# Changing a minibinder against a PilZ domain-containing protein

The target is a PilZ domain-containing protein from Gammaproteobacteria.

Target sequence: MYPEQKVENRYFPRIRLSMKVDLIRRGQNIGSAVTQDLSLGGMALELEKPNLIPNDIVLLEVWIHGVVQTLRGFVIYTVKNKSGIMLIGMSKEATRAYFNFLRDMNIPLRMVLDKASH

Starting binder: DALEKAVKLVKKILKAVVKELKEDDSDDTFIFYIESDDDEFKIIVYFTKNDDEYTIKIIFLYDKDDKKEFKKFKKKLKKFAKELGGKIEVEKED

Backbone model:
């Protein structure tokens, strides 16, 4: 069982936002996912199918303002259909687009903290 | 142990990226960030692959003056970079 992690990131605040992500590996679309939250440094994904293996690299295609941006992700964990992704390596264009997108979504989105039911 | 986890994570990421870049016969430059489990430090990694040459620059963000932990971190990553056949530079920042 992968322990629940509380993510506090003073440099990379997380935004609870659902966004479709297409997953690319070895030049092929291997399926899609929906973000549960995102930041400049990572994403929490709900996978269409559990096709991401921890420690693998995956390309993430996201639509930002009508343009497809490709982000590179490192799979930190996958438990059932949920994956934690660390974003690594983005083009200067993709970085700017993604950063500006997150900044534009700085409408006060309340992050609903899941209660520990324990 | 948070330091050991961070070192393991850096190694895992760099191994995965090196493997992918070698398989694609491609070069790249990128940056990634790691936050320690105990919130005591953060790490910024700058990675460059140019053909068979790897350059790794690591900035260790640690607001304590415990130089022993930084030296241990630096030593483990220098050994790893040597195994990759690359150069590594590790800096501490307050």
């Amino acid at each position: 069982m992968y322990p629940e992690q509380k993510v506090e990131n003073r440099y990379f605040p997380r935004i609870r936002l659902s966004m479709k992500v297409d997953l690319i590996r070895r030049g092929q679309n291997i399926g899609s996912a929906v973000t549960q939250d995102l930041s400049l440094g990572g994403m929490a994904l709900e996978l269409e199918k559990p096709n991401l293996i921890p420690n693998d690299i995956v390309l993430l295609e996201v639509w930002i303002h009508g343009v497809v941006q490709t982000l590179r992700g490192f799979v930190i964990y996958t438990v059932k259909n949920k994956s934690g992704i660390m974003l690594i390596g983005m083009s200067k264009e993709a970085t700017r687009a993604y950063f500006n997108f997150l900044r534009d979504m700085n409408i006060p989105l309340r992050m609903v903290l899941d209660k520990a039911s324990h | 142990d948070a330091l050991e986890k961070a070192v393991k994570l850096v190694k895992k990421i760099l191994k995965a990226v090196v493997k992918e870049l070698k398989e694609d016969d491609s070069d790249d430059t990128f940056i990634f960030y790691i936050e320690s489990d105990d919130d005591e430090f953060k790490i910024i990694v700058y990675f460059t692959k140019n053909d068979d040459e790897y350059t790794i620059k690591i900035i260790f963000l640690y607001d304590k003056d415990d130089k022993k932990e930084f030296k241990k971190f630096k030593k483990k990553l220098k050994k790893f970079a040597k195994e990759l056949g690359g150069k590594i530079e590790v800096e501490k920042e307050d």

Every structure and binding effect described here is computed, not measured.

## D28S and L61V

The first candidate changes binder D28, in a loop, and L61, in strand 3. The starting binder has no reliable placement on the target, so its contacts are unknown. The pair is predicted to reduce binding. Placement stays uncertain, leaving the loss unexplained, and the start remains the running best.

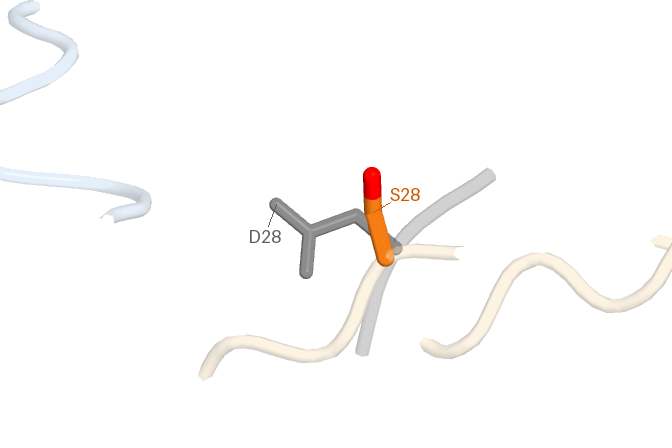
D28S, with the old side chain gray and the new one orange; target residues, blue in other close-ups, are too distant to appear. Only one of the repeated predictions is pictured each time, with dashes for its possible hydrogen bonds; the description keeps to bonds found in a majority of the models.

## E89D

Binder E89, in strand 4 with no known partner, is shortened but keeps its charge. The change is modelled as affinity-neutral and is not kept. D89 makes no consistent contact with the target.

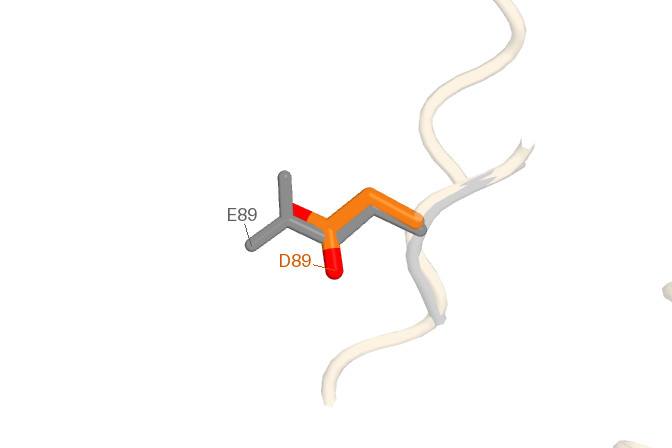
E89D, with no target residue near enough to draw.

## L61Y

Binder L61, its partners unknown, becomes a larger, aromatic tyrosine. This candidate is expected to bind much like the running best and is set aside. Its position on the target is also unresolved.

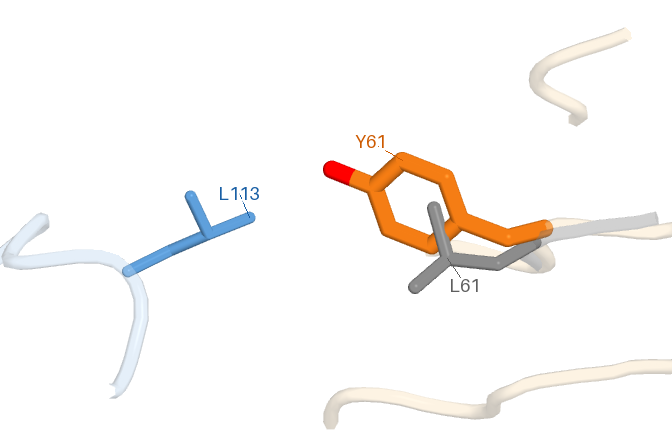
L61Y with target L113.

## I13L and F32N

Binder I13 lies in helix 1 and F32 in strand 1, neither with assignable contacts. The predicted binding outlook for this pair is negative. No dependable complex emerges to explain why, and both changes are dropped.

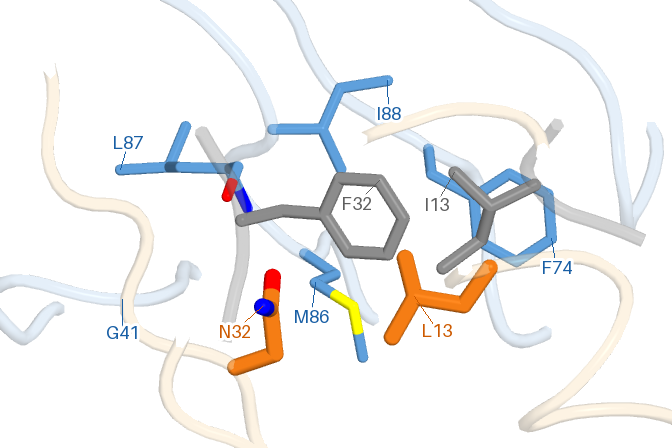
I13L and F32N with target F74, M86, L87 and I88.

## F32N

Here only the ring of binder F32 gives way to a small polar amide. Relative to the running best, this reduces predicted binding. Contacts remain unknown, though the loss suggests that a hydrophobic side chain here serves the fold or the interface.

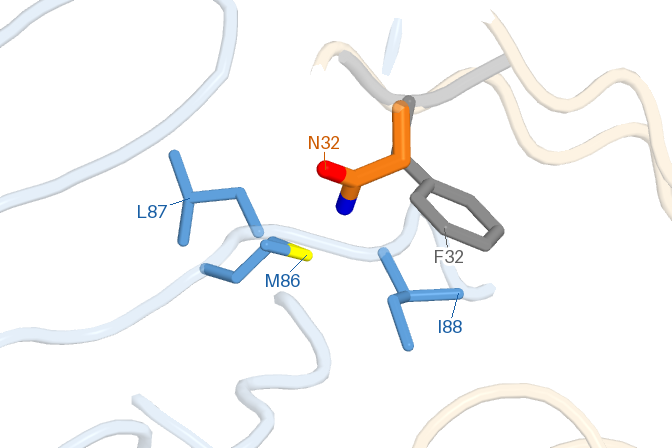
F32N with target M86, L87 and I88.

## D28H and Y33F

Binder D28 becomes histidine, and Y33 in strand 1 loses its hydroxyl; neither has established partners. Together the changes are computed to be affinity-reducing. Without a trustworthy placement, no contact explains the result, and the start stands.

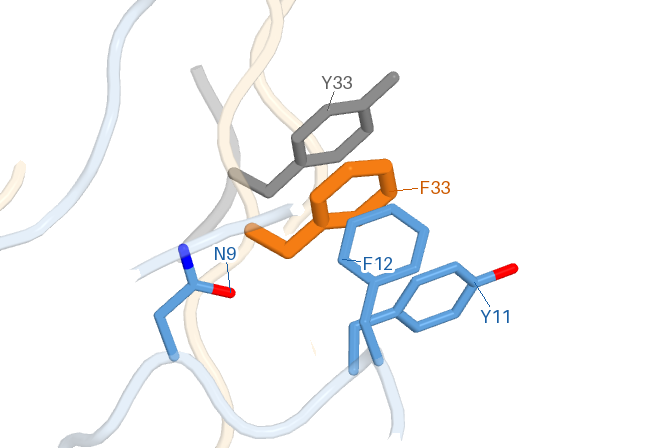
Y33F with target N9, Y11 and F12.

## I31T and E35A

Binder I31 and E35 both sit in strand 1, their contacts unknown. The candidate is predicted to bind more tightly and becomes the running best.

The binder now has a defined placement: T31 grazes target L87, I88 and G89, while A35 rests against target Y11. A methyl group plausibly suits that aromatic ring better than a charged glutamate does, but neither change can be credited alone.

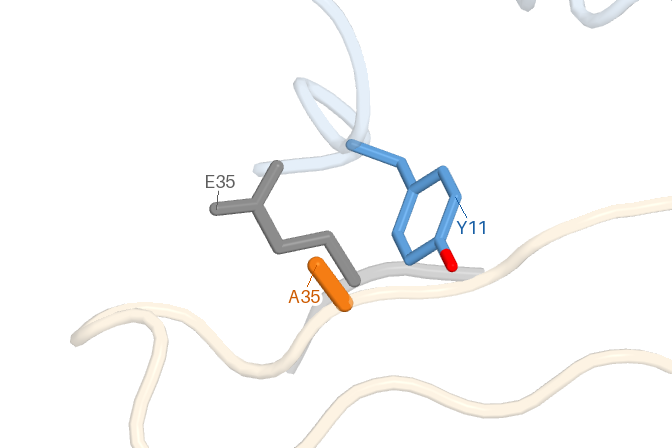
E35A with target Y11.

## K12R

Binder K12, in helix 1, only brushes target N55 and F74. With arginine, the computed outlook is strongly positive, and the change is carried forward.

R12 lies against target F74 and hydrogen-bonds to target N55 and the backbone of I76, although binder I13 loses contact with target I88. Since the charge is unchanged, the gain probably comes from arginine's flat guanidinium group, which can donate hydrogen bonds in several directions beside an aromatic ring.

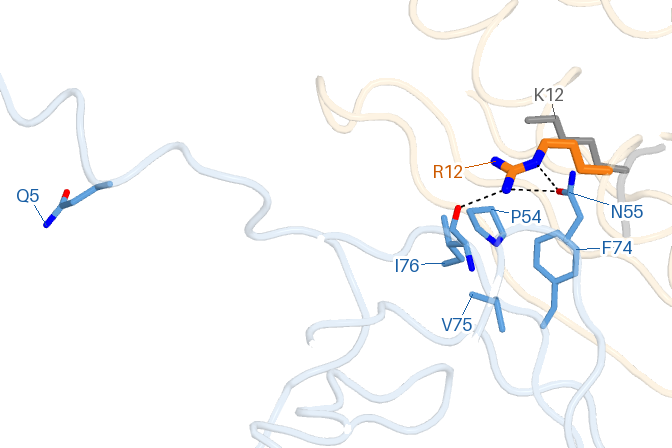
K12R with target P54, N55, F74, V75 and I76.

## R12F and A35S

Binder R12 engages target N55, F74 and I76, while binder A35 meets target Y11. Replacing them with phenylalanine and serine sharply reduces predicted binding, so neither change is kept.

The binder's placement becomes uncertain again. Phenylalanine cannot supply arginine's hydrogen bonds, a likely cause, though the more polar serine may contribute.

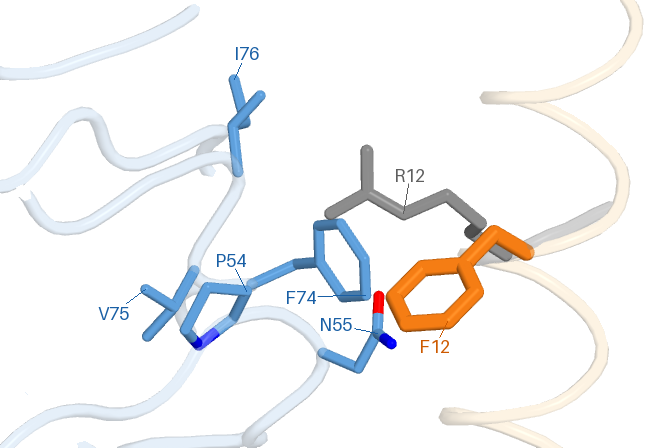
R12F with target N55, F74 and I76.

## L9Q

Binder L9, in helix 1, lightly contacts target F74, I76 and M86. Glutamine is an affinity-reducing change in the modelled complex, so leucine stays. Q9 still skims target I76 and M86 but no longer F74, and its polar amide probably suits this hydrophobic patch poorly.

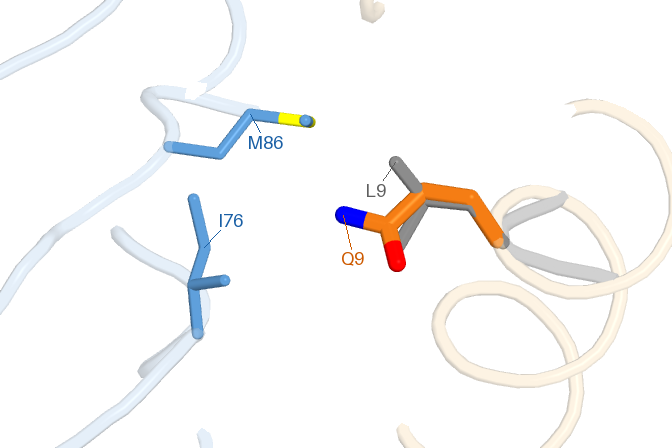
L9Q with target I76 and M86.

## I13V

Binder I13, nestled against target F74 and M86, is trimmed by one carbon. The candidate is expected to bind more tightly and becomes the running best.

V13 keeps both partners. Binder L9 and I34 now settle against target M86, and binder A35 gains a backbone hydrogen bond to target N9. The smaller side chain may let helix and strand seat more closely.

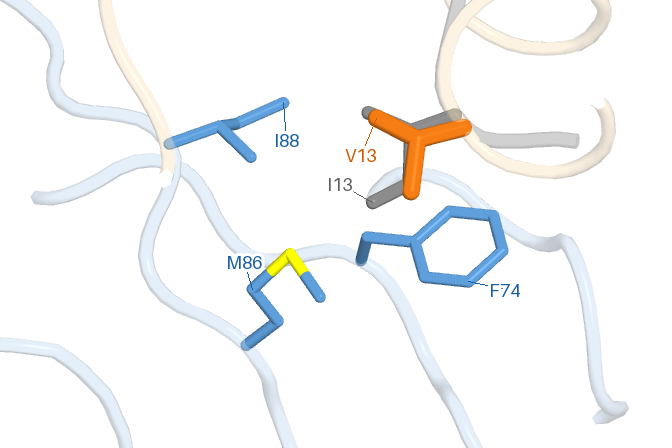
I13V with target F74, M86 and I88.

## D28E and K67L

Binder D28 forms a salt bridge with target R72, while binder K67, in helix 2, has no lasting target contact. The predicted outlook for the pair is positive, and both changes are carried forward.

Neither E28 nor L67 consistently touches the target, so the gain comes despite the lost salt bridge. The contacts do not explain it, and either change could be responsible.

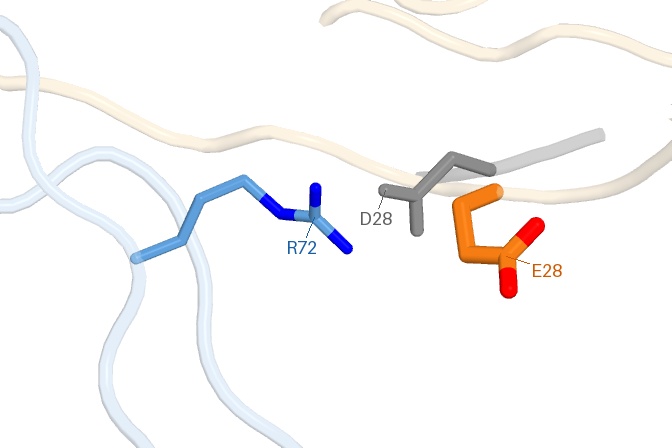
D28E with target R72.

## R12E

This candidate reverses the charge of binder R12, the partner of target N55, F74 and I76. Predicted binding falls far below that of the running best.

E12 merely leans against target N55, with the hydrogen bonds and ring contact gone. Glutamate is shorter and its carboxylate cannot donate hydrogen bonds, which likely explains the loss.

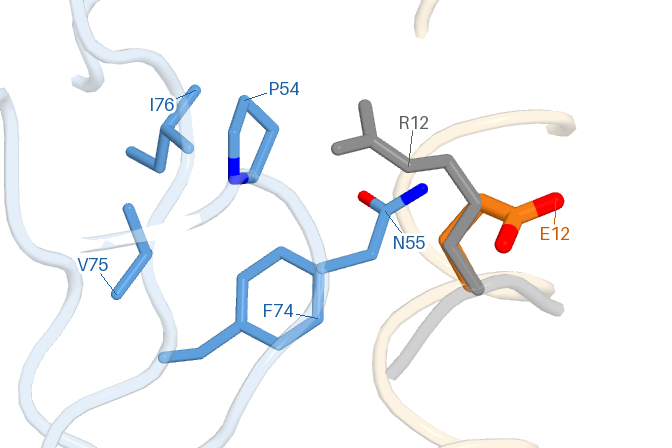
R12E with target N55, F74 and I76.

## E20R and Y33K

Binder E20, in helix 1, contacts target I57. Binder Y33 lies against target Y11 and F12 and makes a backbone hydrogen bond to target N9. The pair of changes is computed to be strongly affinity-reducing and is dropped.

R20 and K33 keep the same packing partners, but binder positions 33 and 35 both lose their bonds to target N9. The tyrosine ring may help hold the strand in place, although E20R could share the blame.

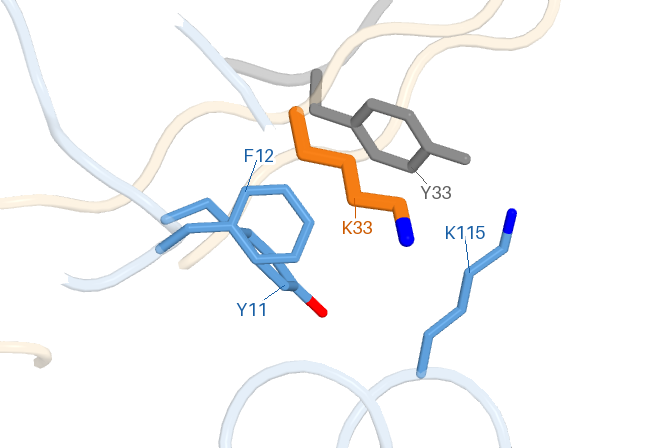
Y33K with target Y11, F12 and K115.

## F30H

Binder F30, in strand 1, sits against target R72 and I88. With histidine, the binder is predicted to bind far more loosely, so phenylalanine stays.

H30 hydrogen-bonds to the backbone of target I88, but the binder shifts. Its T31 loses a backbone-to-backbone bond with target I88, and its Y33 loses both the bond to target N9 and contact with Y11. The larger, nonpolar ring probably anchors the strand in a way the new hydrogen bond cannot.

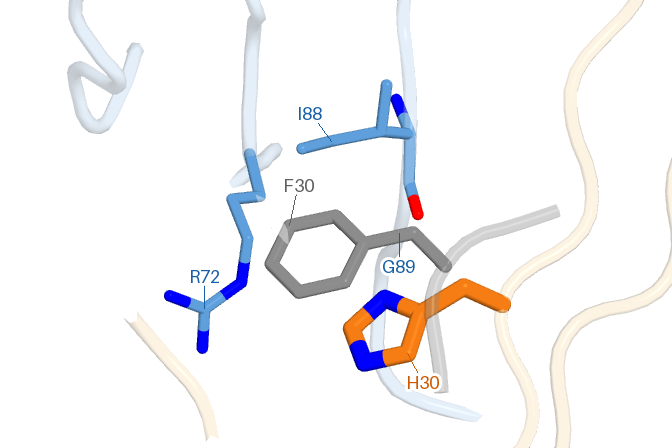
F30H with target R72, I88 and G89.

## R12Q and F32Y

Binder R12 holds target N55, F74 and I76, and binder F32 covers target M86 and I88. The computed outlook for this pair of changes is strongly negative, and the running best stands.

Q12 retains only target F74, while Y32 keeps its partners. The binder shifts, losing backbone hydrogen bonds at T31, Y33 and A35. Glutamine's shorter reach, a hydroxyl near a hydrophobic patch, or both may be responsible.

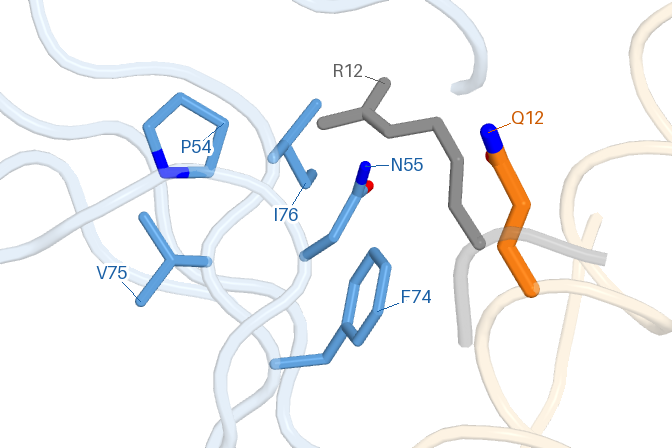
R12Q with target N55, F74 and I76.

## The resulting design

The overall best carries K12R, I13V, D28E, I31T, E35A and K67L. It has a confidently modelled interface and is predicted to bind far better than the start.

Final binder: DALEKAVKLVKRVLKAVVKELKEDDSDETFTFYIASDDDEFKIIVYFTKNDDEYTIKIIFLYDKDDLKEFKKFKKKLKKFAKELGGKIEVEKED

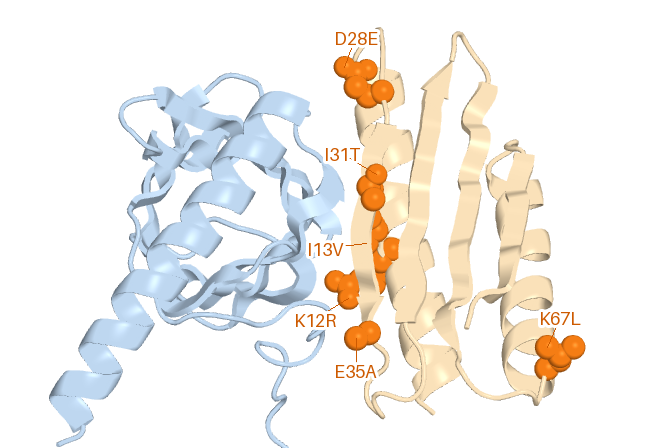
The final complex, with the target pale blue, the binder pale orange and side chains that differ from the start as orange spheres.

## What this target wants from a binder

On binder helix 1, the predictions favor arginine at position 12, reaching target N55, F74 and the I76 backbone. Around it they favor modest hydrophobic side chains: leucine at 9 against target M86, and valine at 13 against F74 and M86. Binder A16 and E20 extend this face to target I57, though neither is tested alone.

On binder strand 1, they favor keeping the backbone hydrogen bonds from position 31 to target I88 and from 33 and 35 to target N9. Phenylalanines at binder positions 30 and 32 suit the surface around target I88. Threonine at 31 is also favored, as are tyrosine at 33 and alanine at 35 beside target Y11, but that evidence comes only from paired changes.

The predictions argue against replacing binder R12, putting polar side chains at binder positions 9, 30 or 32, or gaining a local contact at the cost of the strand's backbone hydrogen bonds.